Biochemist: The target is an aldolase from Elstera, or possibly one domain of it, and the binder is a nanobody.

Target sequence: MTKFEDRERAFEAHFALEQDQLFRAMVRRDKLFGLWAAERMGLPAAEADMYAKGLIDYDIEHPGDEDILERVADDLAARGVHADLPQLRVELDRLHAVAKSEILGQQA

Starting nanobody: QVQLQESGGGLVQAGSSLRLACAATGSIDSIDLMGWYRQAPGKQRGMVAIISSSGGKYYADSVKGRFTISRDNAKNTVYLQMNSLKPEDTATYYCHALEIGDSPRPSDMYQYWGQGTQVTVSS

The two are predicted to dock like this:
Amino acid sequence: MTKFEDRERAFEAHFALEQDQLFRAMVRRDKLFGLWAAERMGLPAAEADMYAKGLIDYDIEHPGDEDILERVADDLAARGVHADLPQLRVELDRLHAVAKSEILGQQA
Amino acid sequence: QVQLQESGGGLVQAGSSLRLACAATGSIDSIDLMGWYRQAPGKQRGMVAIISSSGGKYYADSVKGRFTISRDNAKNTVYLQMNSLKPEDTATYYCHALEIGDSPRPSDMYQYWGQGTQVTVSS
């Protein structure tokens, strides 16, 4: 492999890592947040997985964290579970950090 | 294992249209998200469009209103219809697929890339 080909592959891996890692971290965060909320709603495992995937779909169509936080707050309230938006944001931010760490660890 | 094969690239004049296709083969039942990235020489690879298995869609601002992502359920093929092409759209376009998995562990999330197809838009 030539030095140009090595540089090109390293460049592509770097770009894929940065943008794909950010996307995968967001998807992972949304999965974890959905599972966290589903537990508080008392959903069985299969329904919890479906809820989390539905949350990912929602976030894809509604970029920005405020929409996902409001969606989860409404869903929790519909099940009689109290959670205010500041507390949901703390948990979302914590899970985002967990997700980033997990995704970066996969490349090791 | 999943393989992604892109097609439909080419050289066209500005204002023209192209349709890219990405056929997925192999162990494809668990693919949750598919989409397109593009990379021009000297630039970072950027997200273009994403489609979920349920049909949710996302577009980068630079392509909204001009590009449409779609999925053929029977063929496990994702398309990118590119209308009103501009020279700035010149890039290698890469198909991307993501398995989310049903487990909370990160090892259950896998990604796949195609080899890329060249789109060149001349003025």

What does the site look like?

Structural biologist: It is mostly helical, with hydrophobic target residues F23, V27, I56 and I60 bordered by charged ones, including R24, R28, K31, D49, K53 and D57. The nanobody meets it with all three CDR loops and some framework. Every structure and binding outcome here comes from computation, with no measurement behind it. Numbering is sequential along each chain, not by an antibody scheme.

Biochemist: With the starting design as the reference, what does G56→R/L98→E do?

Structural biologist: It is strongly disfavored by the calculation. In the reference, L98 of CDR3 rests against target F23, R24 and V27, while G56 of CDR2 only grazes target I60 and E61. The variant cannot be placed reliably. A carboxylate on that hydrophobic patch is plausibly costly, but either mutation could be responsible.

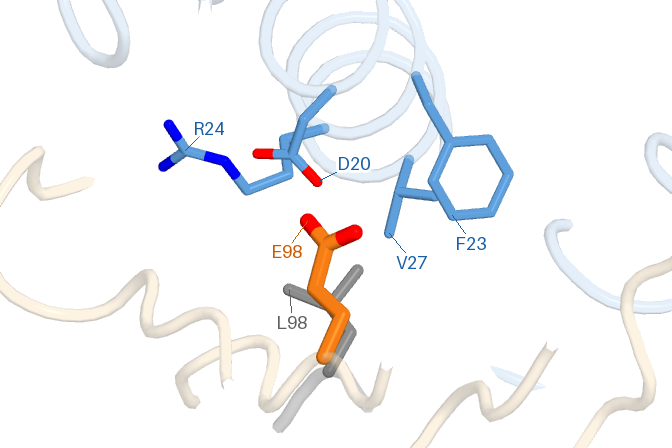
L98→E beside target D20, F23, R24 and V27, with the old side chain gray, the new one orange and target residues blue. In every panel, a dashed line is a polar contact in that particular model; some don't hold up in repeat predictions, and the text doesn't count them.

Biochemist: And Q111→D, in CDR3?

Structural biologist: Predicted affinity decreases. Q111 lies against target R24, and the aspartate makes a salt bridge there instead. However, binder L98 loses its packing with target F23 and R24, and framework M47 loses its backbone hydrogen bond to target Q19. Those losses may outweigh the new charge pair.

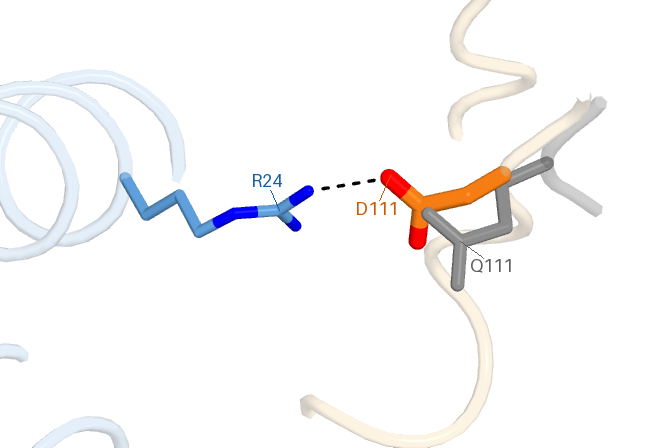
Q111→D beside target R24.

Biochemist: What about I100→W?

Structural biologist: It is predicted to bind far worse. This CDR3 isoleucine fits among target V27, K31 and I56. Tryptophan loses I56, and the salt bridge from binder D102 to target K53 disappears. The bulky ring probably keeps the loop from seating as before.

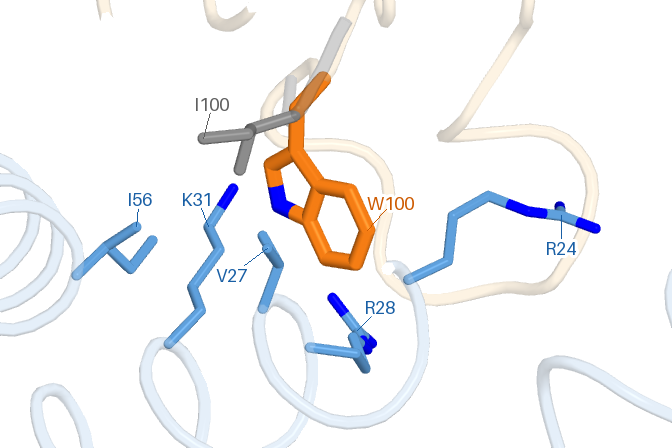
I100→W with target R24, V27, R28, K31 and I56.

Biochemist: How does R105→D fare?

Structural biologist: It is predicted to boost binding and becomes the reference. Either residue at this CDR3 position only brushes target R28. Nearby, though, binder I100 gains packing and a backbone hydrogen bond with target K53, and binder D102 settles against target D49. Removing a positive charge near R28 might help, but the position's own contacts don't explain the gain.

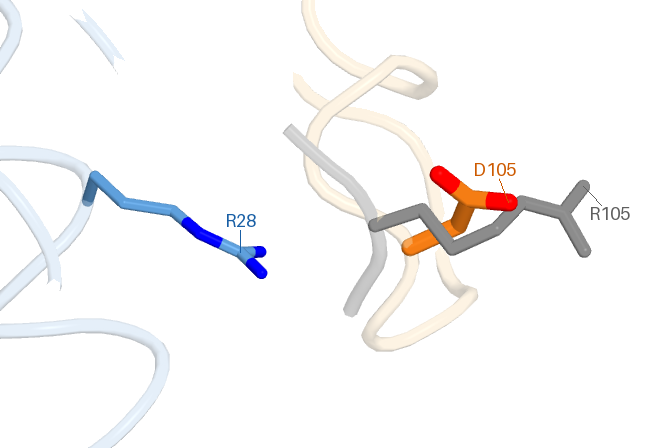
R105→D near target R28.

Biochemist: With D105 carried forward, what comes of K57→F/P106→W?

Structural biologist: Predicted affinity decreases sharply. In CDR3, P106 touches target R28 and E102 and makes a backbone hydrogen bond to target Q106; tryptophan retains only R28. The contacts gained in the previous step vanish too. Binder position 57, in CDR2, is marginal either way, so I suspect the tryptophan, though this step doesn't isolate it.

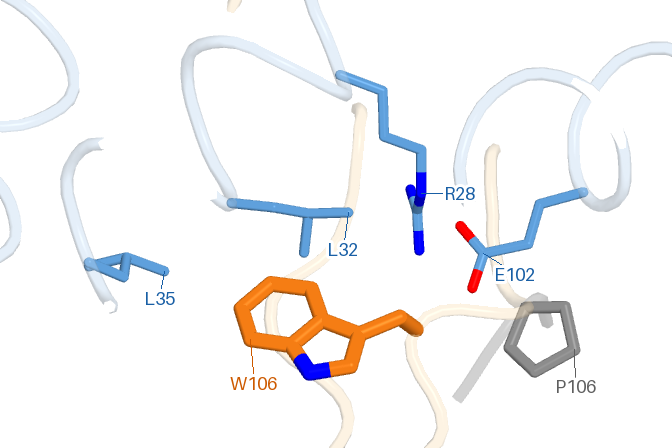
P106→W with target R28, L32, L35 and E102.

Biochemist: And Y58→I/M109→I?

Structural biologist: That pair is predicted to diminish binding greatly. In this reference, Y58 of CDR2 contacts target T2 and F4 and hydrogen-bonds to the K3 backbone, while M109 of CDR3 leans on target R24. No dependable pose emerges for the variant. Beta-branched isoleucine may fit poorly at either position.

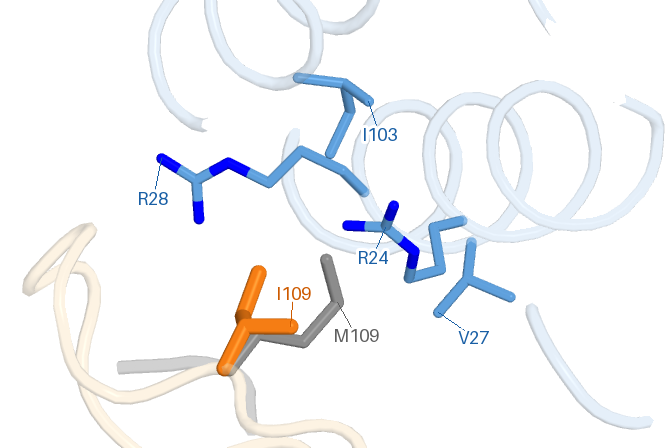
M109→I with target R24, V27, R28 and I103.

Biochemist: What happens with G56→A/S103→G?

Structural biologist: Predicted affinity increases, and both mutations join the reference. Binder A56 packs against target D57, I60 and E61, where glycine hardly reaches. In CDR3, G103 keeps serine's backbone hydrogen bond to target K31 and adds one to D49. Binder I100 switches its backbone hydrogen bond from target K53 to K31, and binder P104 reaches target L35, although binder L33 leaves target I60. The added methyl may fill a gap while glycine lets the loop turn closer; the credit can't be divided.

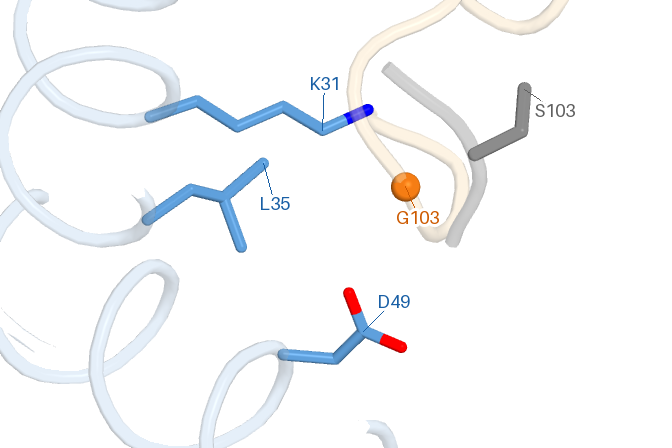
S103→G with target K31, L35 and D49.

Biochemist: What does P106→E do on that background?

Structural biologist: Predicted affinity is essentially unchanged, so the reference stays. Proline contacts target R28 and E102, whereas glutamate touches only E102, bringing like charges together. This edge may be exposed enough for water to soften the repulsion.

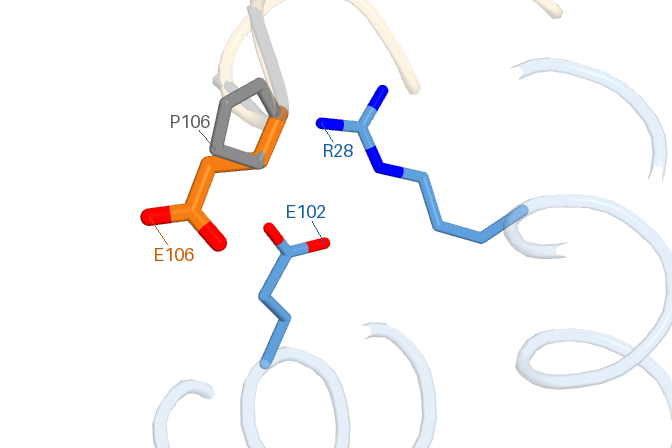
P106→E with target R28 and E102.

Biochemist: And Y58→L/P106→V?

Structural biologist: The calculation has no real preference. Binder Y58 now only skims target I60, while leucine reaches target F23. Valine keeps proline's partners and adds a backbone hydrogen bond to target Q106. Meanwhile, binder M47 and P104 lose target F23 and L35, respectively, so gains and losses may cancel.

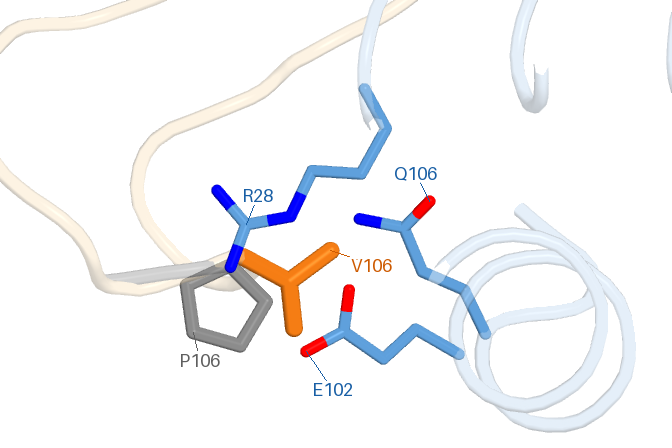
P106→V with target R28, E102 and Q106.

Biochemist: How about L33→G/I50→A?

Structural biologist: The variant is predicted to bind much worse. L33 of CDR1 covers target F23 and V27, and I50 of CDR2 also meets F23. With both shortened, the prediction finds no trustworthy arrangement. Losing hydrophobic cover around F23 is a likely cause, though neither mutation is tried alone.

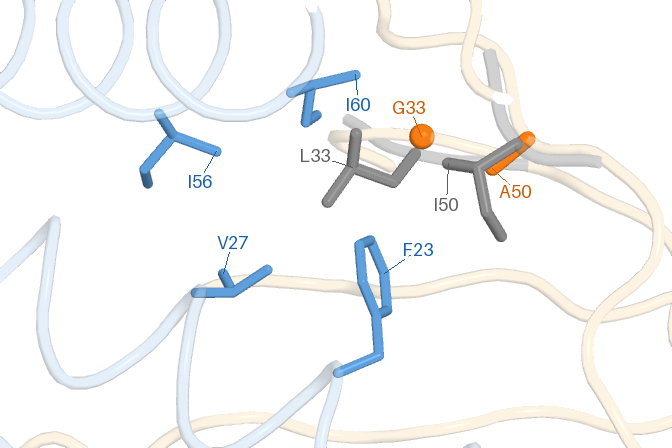
L33→G/I50→A with target F23, V27, I56 and I60.

Biochemist: What is the result of G55→F/Y58→L?

Structural biologist: Predicted binding stays about level. At position 55 of CDR2, phenylalanine, like glycine, scarcely reaches target E61, so the ring finds little to pack against. Binder L58 again takes up target F23 as binder M47 releases it, which looks like an even exchange.

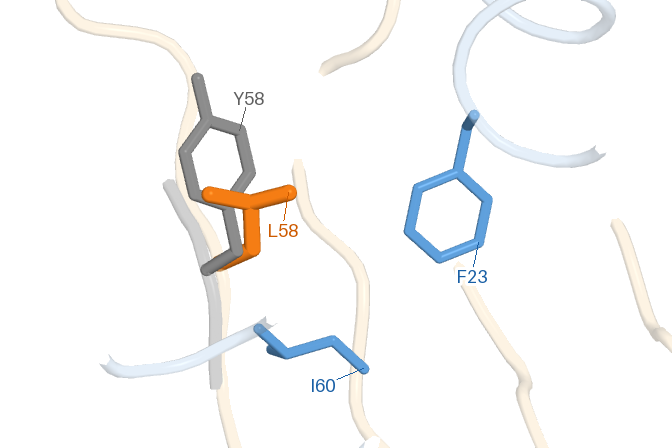
Y58→L with target F23 and I60.

Biochemist: And I50→Y/Y58→L?

Structural biologist: It is predicted to bind about as well as the reference. Tyrosine keeps isoleucine's contact with target F23, which binder L58 and L98 also reach as M47 withdraws. Target I60 trades binder A56 for L33, and target V27 loses binder L98. The patch seems to accept different arrangements of sizeable side chains.

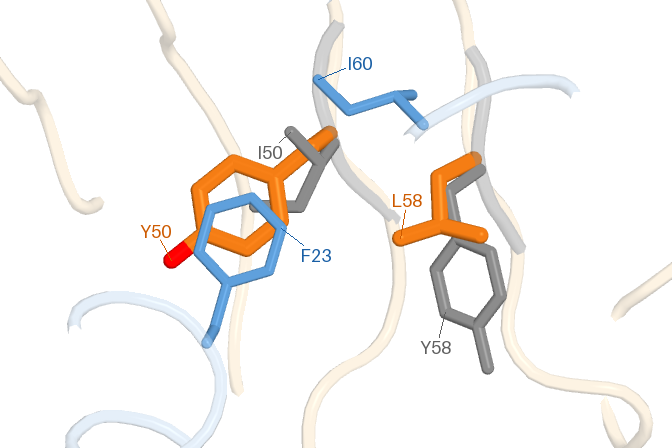
I50→Y/Y58→L with target F23 and I60.

Biochemist: What about L98→Y/D105→Y?

Structural biologist: This step is disfavored by the calculation. Binder Y98 retains leucine's contacts with target R24 and V27, and position 105 still only grazes target R28. Binder M109 gains contacts with target R28, I103 and Q106, but binder I100, D102 and P104 lose their packing with target K53, D49 and L35, respectively. Either tyrosine might be shifting CDR3 at the expense of its tip.

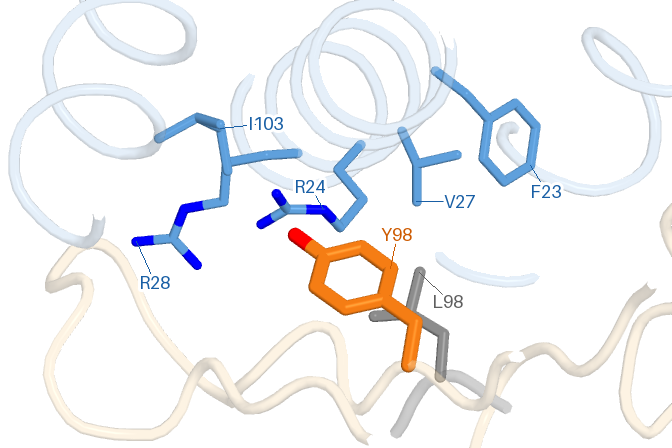
L98→Y with target F23, R24, V27, R28 and I103.

Biochemist: How does D102→H/D105→K come out?

Structural biologist: Predicted affinity hardly moves. Binder D102 forms a salt bridge with target K53 but sits near the like-charged target D49. Histidine gives up both the bridge and the repulsion, and hydrogen-bonds to D49. Binder I100 and P104 lose target K53 and L35. Binder K105, like aspartate, barely reaches target R28, and its acceptance here cautions against explaining R105→D by charge alone.

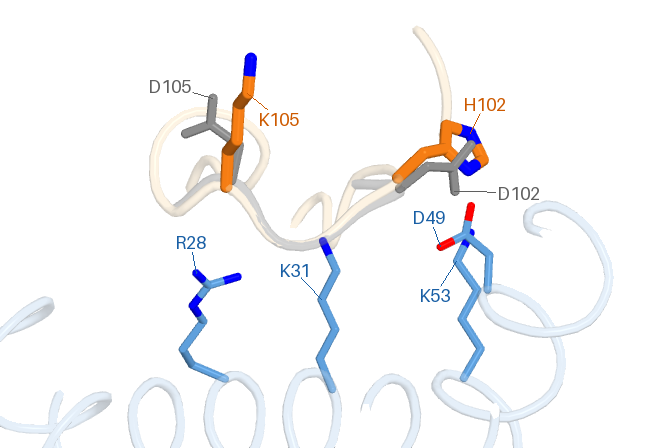
D102→H/D105→K with target R28, K31, D49 and K53.

Biochemist: And S54→A, in CDR2?

Structural biologist: It is about neutral in the calculation. Serine hydrogen-bonds to target D57, while alanine makes only glancing contact. That bond appears dispensable, perhaps because binder S52 also engages D57.

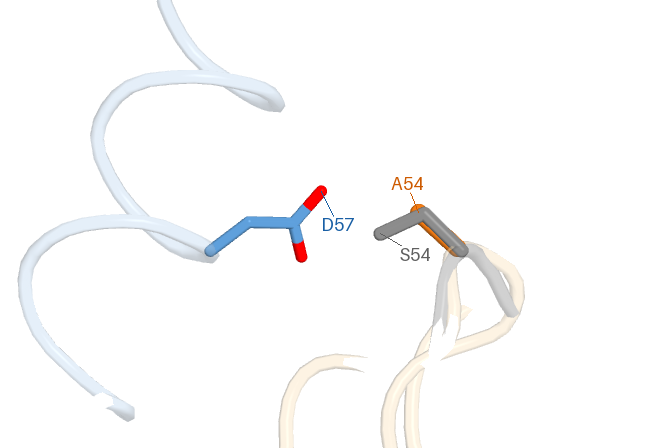
S54→A beside target D57.

Biochemist: What does G55→F/P104→R give?

Structural biologist: There is no clear change in predicted affinity. Binder position 55 again only skims target E61. Arginine preserves proline's backbone hydrogen bond to target R28 and its contact with L35. It adds packing with target L32, a hydrogen bond to the L35 backbone and a salt bridge with target E39. The cost of ordering and desolvating arginine may offset these additions.

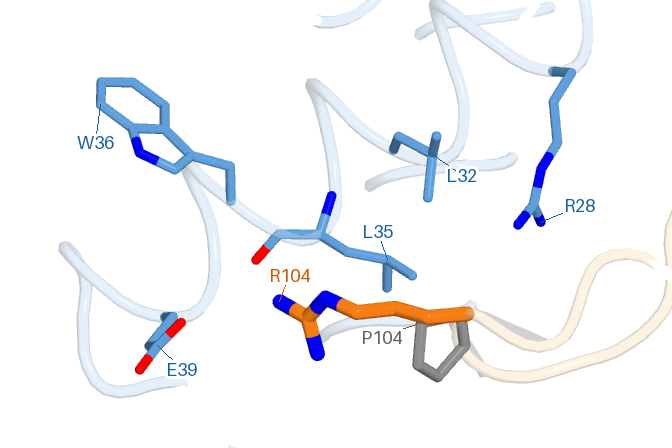
P104→R with target R28, L32, L35, W36 and E39.

Biochemist: Which design is best overall?

Structural biologist: The one carrying G56→A/S103→G/R105→D. It is predicted to bind far better than the start, and its interface is modelled with confidence.

Its sequence is: QVQLQESGGGLVQAGSSLRLACAATGSIDSIDLMGWYRQAPGKQRGMVAIISSSGAKYYADSVKGRFTISRDNAKNTVYLQMNSLKPEDTATYYCHALEIGDGPDPSDMYQYWGQGTQVTVSS

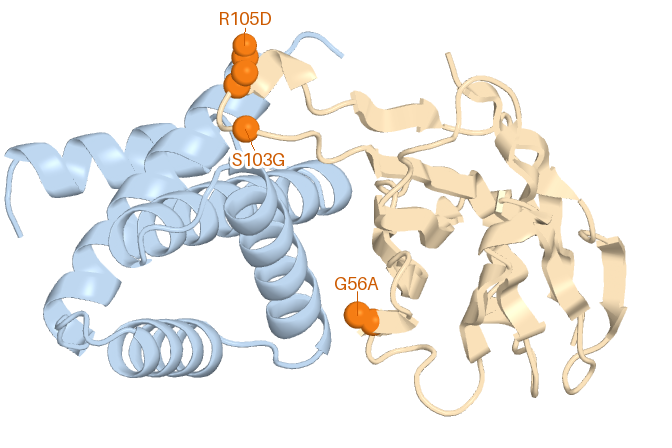
The whole final complex, with the target pale blue, the binder pale orange and the side chains changed by G56→A/S103→G/R105→D as orange spheres.

Biochemist: So what does this target want from a binder?

Structural biologist: The predictions favor hydrophobic cover over target F23, V27 and I56, supplied by binder L33, I50, L98 and I100. Around it, binder D32 pairs with target K53, binder S52 hydrogen-bonds to target D57, and neutral binder Q111 meets target R24. They also favor alanine at binder position 56 together with glycine at 103, and aspartate at 105, in a CDR3 whose backbone hydrogen-bonds to target R28, K31 and D49.

Binder positions 54, 55, 58, 102, 104 and 106 accept some substitutions without predicted gain, even when contacts are added. The calculation disfavors tryptophan at 100, aspartate at 111, and shortening 33 and 50 together. From paired mutations only, it also warns against glutamate or tyrosine at 98, tryptophan at 106, and isoleucines at 58 and 109. Overall, it favors keeping the hydrophobic patch covered and CDR3 closely seated over adding a salt bridge at the rim.